The target is a bacterial acylphosphatase: MKAKILQINVIGRVQGVFFREYTRRTAQKLGITGWVKNCPDGSVELMASGTNEQLDALITWLYHGSPNAEVQKVFSKVISPEQTFHSFEITF

The starting design is a 63-residue minibinder: SLIKEEAKKQKKIVEKLGDKLAEMHEEFHKKHGGEEAKKADKIFDKIHDILIRIIKFLEKLEQ

Predicted structure:
Amino acid sequence: MKAKILQINVIGRVQGVFFREYTRRTAQKLGITGWVKNCPDGSVELMASGTNEQLDALITWLYHGSPNAEVQKVFSKVISPEQTFHSFEITF
Amino acid sequence: SLIKEEAKKQKKIVEKLGDKLAEMHEEFHKKHGGEEAKKADKIFDKIHDILIRIIKFLEKLEQ
């Protein structure tokens, strides 16, 4: 199965609640590569590469988030052209 | 090499500190009501960012 890349934005109370760390742990468990970062507007942004099944599981998890997060919306879109990631990391 | 082995050891220590910081954050939210705990979130976030930067540095030394 071919991997695809989603650019994802998570809106809510998602900074300062370890959202990025819990996202990294979840992505690694799912076999997803890419990155996650805090944005200046208070949102969290991801780039996630994986199969449809892996990415669906990640998005489902993102709606719940870290224990103290308050997630309101999750937006995603397919990114082209294809990039290559070797791990999942928190970036700045 | 000895530098690579030490970097691996220190990275594990810093990762465990990150785990403990996340646990402290969860406990703080449980004990101190949501609004007081939210005031501390910025401090926890700054400490977490420092730990992430240390981990990234150690990962470069592993190479």

The site centres on the target's loop Q15, G16, V17 and F18, which leads into a helix bearing R20, E21, Y22, R24 and R25. Around it lie R13, N68 and the hydrophobic pair I90 and F92. The binder meets this surface with two helices. Every structure and every change in binding described here is computed, and none has been checked by experiment.

Consider H to D at position 48, in the binder's second helix. Relative to the starting design, predicted affinity rises sharply. The histidine only rests against target F18. The aspartate keeps that contact, hydrogen-bonds to the backbone of target G16 and F18, and forms a salt bridge with target R20. A carboxylate is a natural partner for backbone NH groups next to an arginine, which likely explains the gain. The binder also shifts, its D19 trading a salt bridge with target R25 for a hydrogen bond to Y22. This becomes the best design so far.

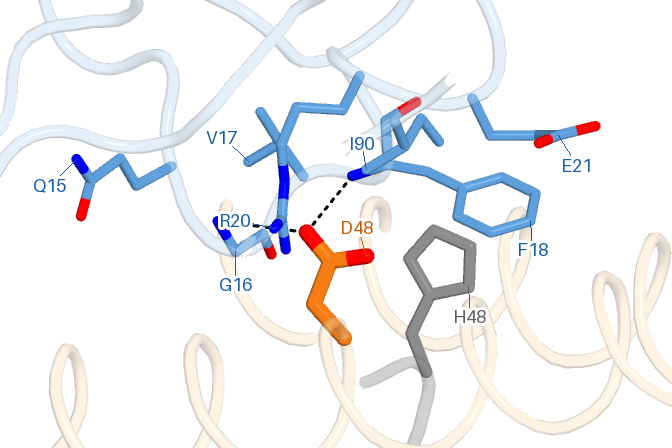
H to D at position 48, with the old side chain gray, the new one orange, and target residues including G16, F18 and R20 blue. Here and below, any dashes link polar atoms that lie close in one sampled model; the text goes by what most predictions agree on, which may be fewer bonds.

Next, E to Q at position 15 and H to S at position 29, both in the first helix, give a worse prediction than the best design so far. Glutamine replaces an unfavorable approach to target E21 with a hydrogen bond, but gives up the salt bridge and packing with target R25. Serine hydrogen-bonds to target R13, where histidine packed. The lost contacts may outweigh the new ones, though the two substitutions cannot be judged separately.

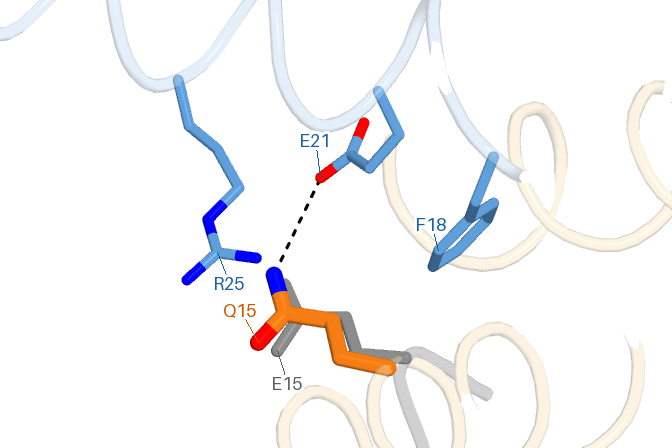
E to Q at position 15, near target F18, E21 and R25.

With D to N at position 45, predicted affinity climbs above that of the best design so far. Both residues lie against target Q15 and hydrogen-bond to the G16 backbone, but asparagine adds a hydrogen bond to Q15. Its amide can donate as well as accept, which seems to suit this loop. N45 is carried forward.

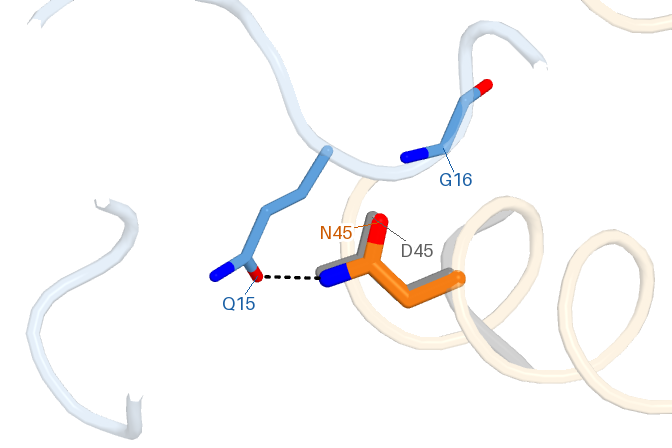
D to N at position 45, beside target Q15 and G16.

Changing I to T at position 52 and R to Y at position 53 leaves the modelled hold on the target much looser. Isoleucine packs against target R20, I90 and F92, while the smaller, more polar threonine reaches only I90 and F92. Tyrosine lies on F92, as arginine did. Poorer filling of this hydrophobic patch is a plausible cause, but the tyrosine may contribute too.

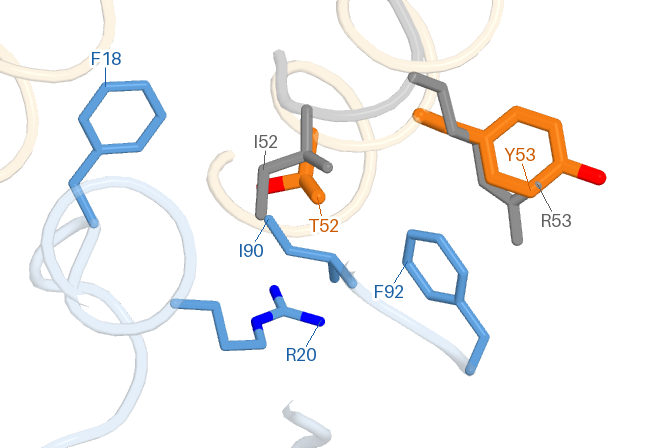
I to T at position 52 and R to Y at position 53, with target R20, I90 and F92.

Take E to W at position 23. Predicted affinity stays about the same. Either side chain only grazes target N68, so the large ring apparently finds little to bind. The substitution is not kept.

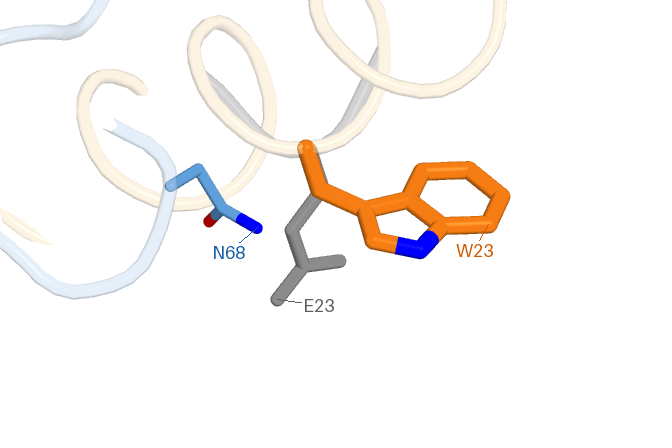
E to W at position 23, near target N68.

Returning D to H at position 48 is computed to be far worse than the best design so far. The aspartate's links to the loop backbone and to target R20 cannot be compared with new contacts, because this variant yields no reliable model of the complex. The outcome does agree with the earlier gain from aspartate.

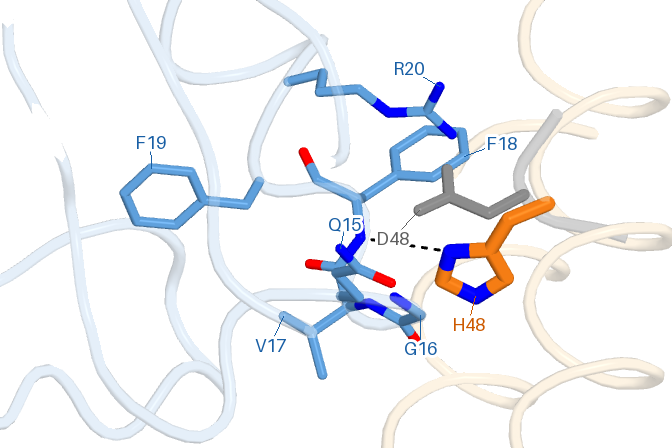
D to H at position 48, with the target's stretch from Q15 to R20.

The variant with D to S at position 49 and L to T at position 51 is expected to bind about as well as the best design so far. Serine turns the salt bridge with target R20 into a hydrogen bond and still touches F92. Threonine packs against target F18, which leucine only brushed. Either both changes are mild or they offset each other, and neither is kept.

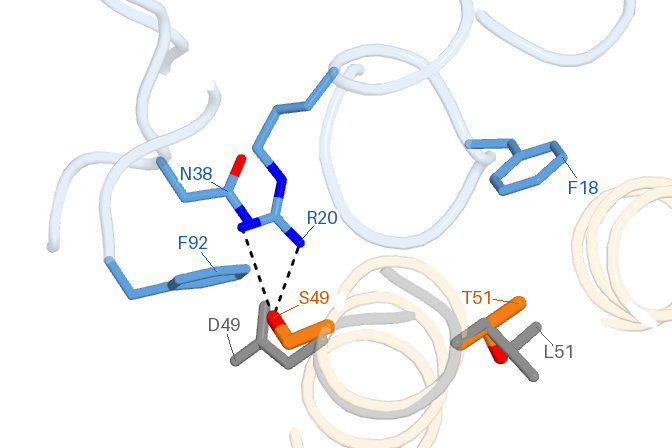
D to S at position 49 and L to T at position 51, with target F18, R20 and F92.

Substituting A to W at position 22 greatly loosens the predicted grip. Alanine sits against target V17 and N68, and tryptophan touches the same residues, so the contacts alone do not explain the drop. A reasonable inference is that a space suited to a methyl group takes an indole ring only with strain.

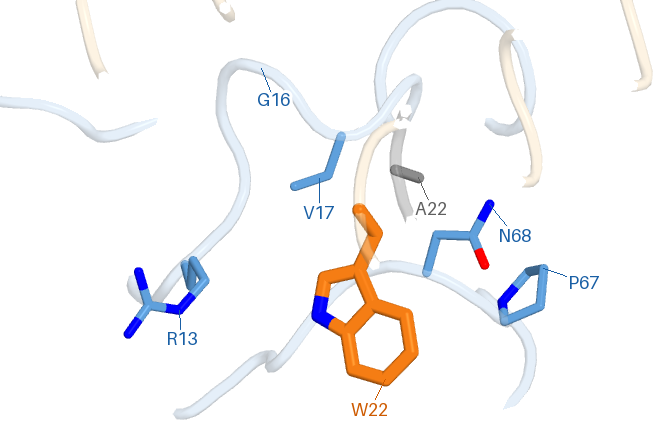
A to W at position 22, facing target V17 and N68.

Now consider R to E at position 53. Affinity is predicted to be essentially unchanged. Arginine leans on target F92, whereas glutamate makes no lasting contact. Elsewhere, binder E26 gains a salt bridge with target R13, while binder D48 loses its own with R20 and gains a bond to the V17 backbone. The contact from position 53 looks dispensable, although these adjustments could mask a cost. R53 stays.

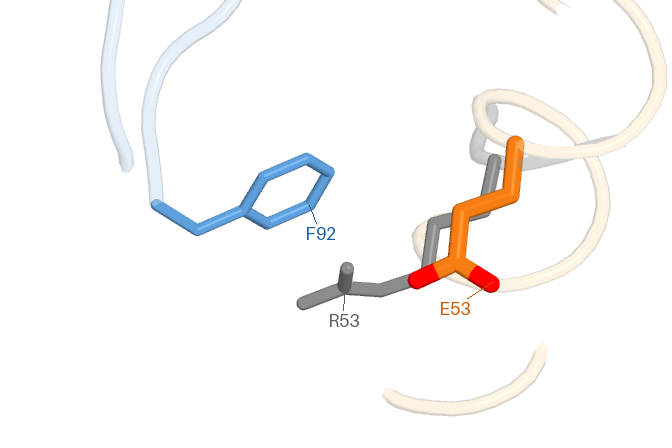
R to E at position 53, near target F92.

For E to A at position 23, the prediction matches the best design so far, which stays in place. Alanine, like glutamate, scarcely reaches target N68. With small, acidic and aromatic residues all faring alike, this position appears peripheral.

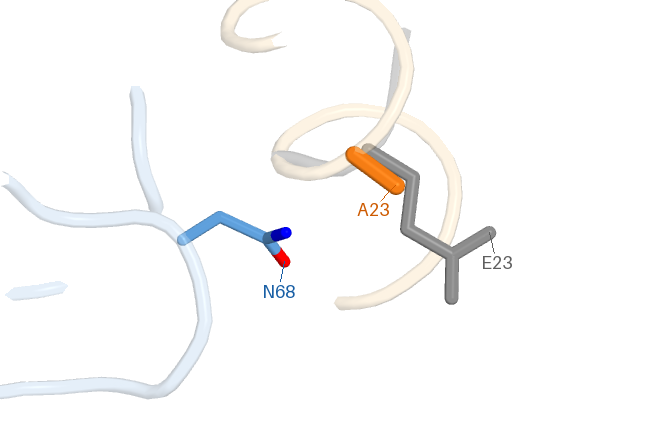
E to A at position 23, near target N68.

With I to F at position 52, predicted affinity sinks far below that of the best design so far. The ring keeps target I90 and reaches R24, but loses R20 and F92. The salt bridge from binder D48 to R20 also disappears. The patch seems to select for isoleucine's size and branched shape, so greater hydrophobic bulk is no advantage in itself.

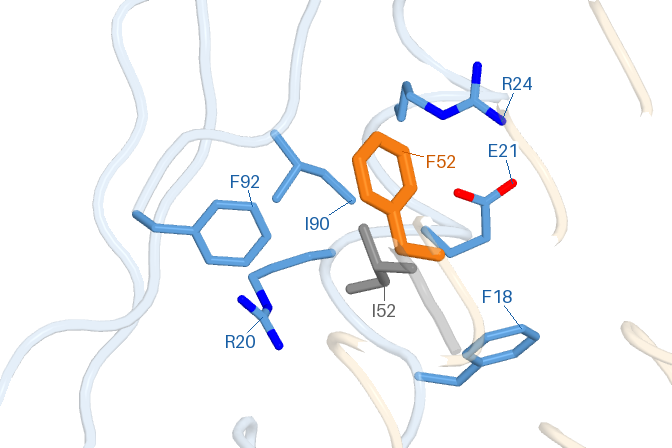
I to F at position 52, among target R20, R24, I90 and F92.

Changing G to Y at position 18 leaves the computed hold far weaker. Glycine hardly meets target F18, while tyrosine packs against both F18 and E21. However, the binder moves, and although new salt bridges form with target R24 and R25, binder A22 leaves V17 and N68, and binder H25 stops packing on G16. The ring probably takes up room that the first helix needs to sit close.

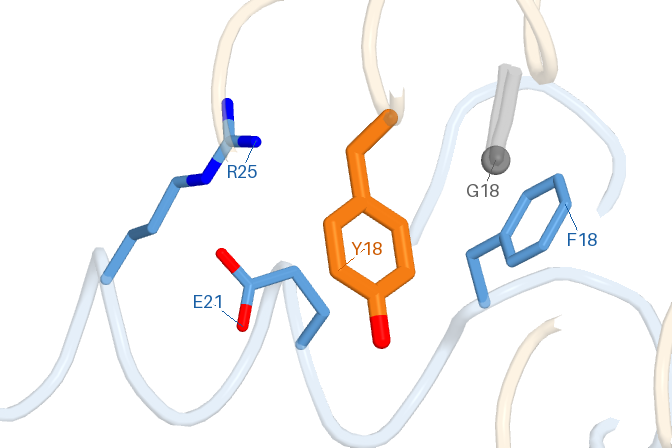
G to Y at position 18, with target F18, E21 and R25.

Take G to F at position 18 together with N to T at position 45. Predicted affinity falls. The new phenylalanine meets target F18 and E21, and the binder again shifts, pulling its A22 off V17 and N68. Threonine lacks asparagine's hydrogen bonds to target Q15 and G16 and only skims G16. Either substitution could account for the decline.

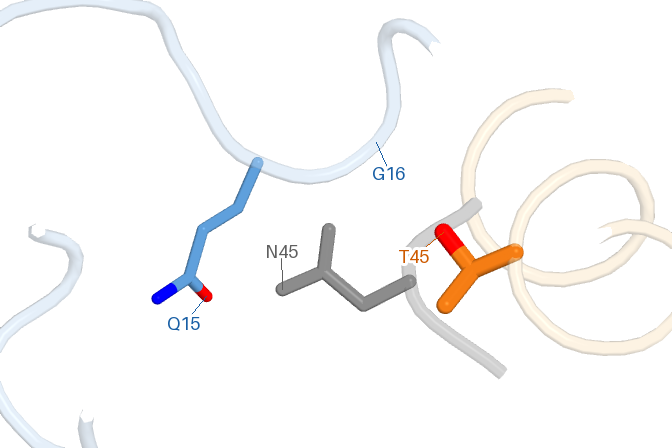
N to T at position 45, beside target Q15 and G16.

The pair D to L at position 41 and R to K at position 53 is predicted to be better than the best design so far. Aspartate has no persistent partner, whereas leucine packs against target Q15, a contact that binder N45 gives up while keeping its hydrogen bonds. Lysine rests on target F92 as arginine did, and binder D48 adds a hydrogen bond to the V17 backbone. Nonpolar cover for Q15 may help, but leucine is not tested alone. Both substitutions are carried forward.

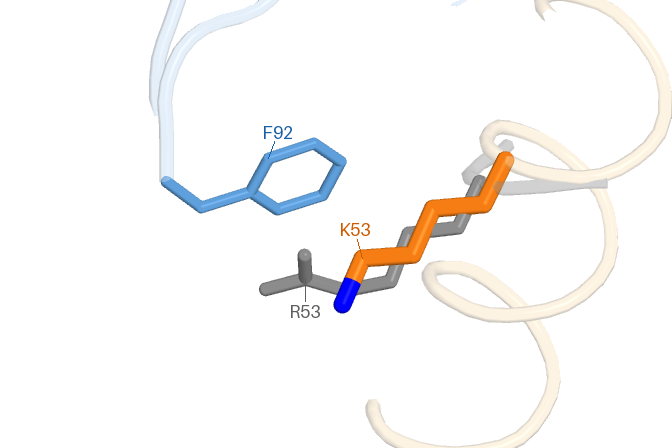
R to K at position 53, next to target F92.

Applied to this updated design, G to Y at position 18 sends predicted affinity far below the best so far. Tyrosine again presses on target F18 and E21, where glycine made almost no contact. This time the packing lost is that of binder D19 on target Y22, I52 on R20 and I55 on F18. The same outcome in two backgrounds supports the idea that a ring here crowds the interface.

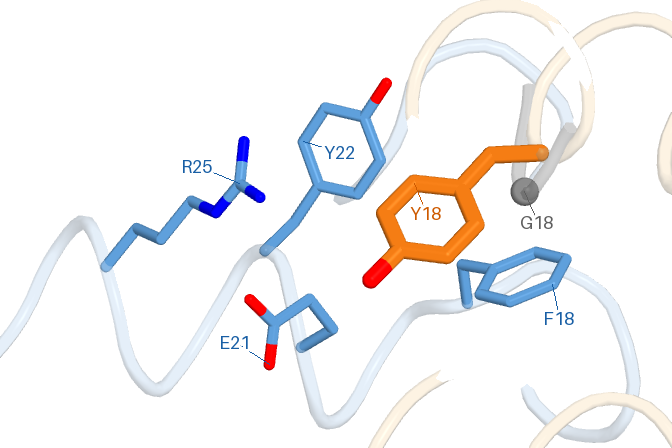
G to Y at position 18, with target F18, E21, Y22 and R25.

Substituting I to K at position 55 leaves the modelled hold looser. Isoleucine packs on target F18 and E21. Lysine forms a salt bridge with E21, but loses F18 and brings its positive charge near target R24 and R25. The lost packing and the repulsion probably cost more than the salt bridge returns.

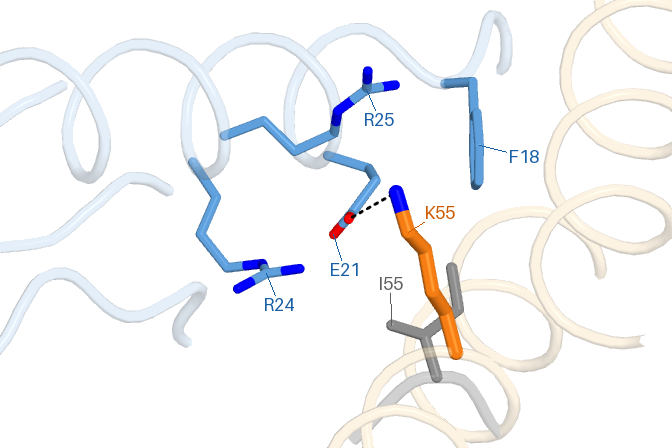
I to K at position 55, among target F18, E21, R24 and R25.

The best design overall combines H to D at position 48, D to N at position 45, D to L at position 41 and R to K at position 53. It has a confidently modelled interface and is predicted to bind far better than the starting design.

Its sequence is: SLIKEEAKKQKKIVEKLGDKLAEMHEEFHKKHGGEEAKKALKIFNKIDDILIKIIKFLEKLEQ

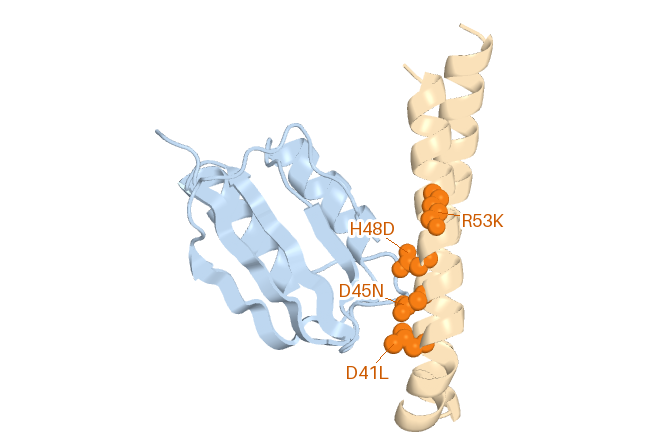
The final complex, with the target pale blue, the binder pale orange and the side chains that differ from the start as orange spheres.

For this target, the predictions favor polar partners for the loop, with closely fitting side chains around them. The clearest preference is aspartate at binder position 48, facing the backbone of target G16 to F18 and the charge of R20. Asparagine at 45 supports it through Q15 and G16, and leucine at 41 with lysine at 53 helps as a pair. Isoleucine suits both position 52, against target R20, I90 and F92, and position 55, against F18 and E21. On the first helix, the models favor keeping glycine at 18 and alanine at 22, and more tentatively E15 and H29, while position 23 is tolerant. They argue against aromatic rings at 18, 22 and 52, histidine at 48, and a lysine at 55 that gains a salt bridge but sits close to the target's arginines.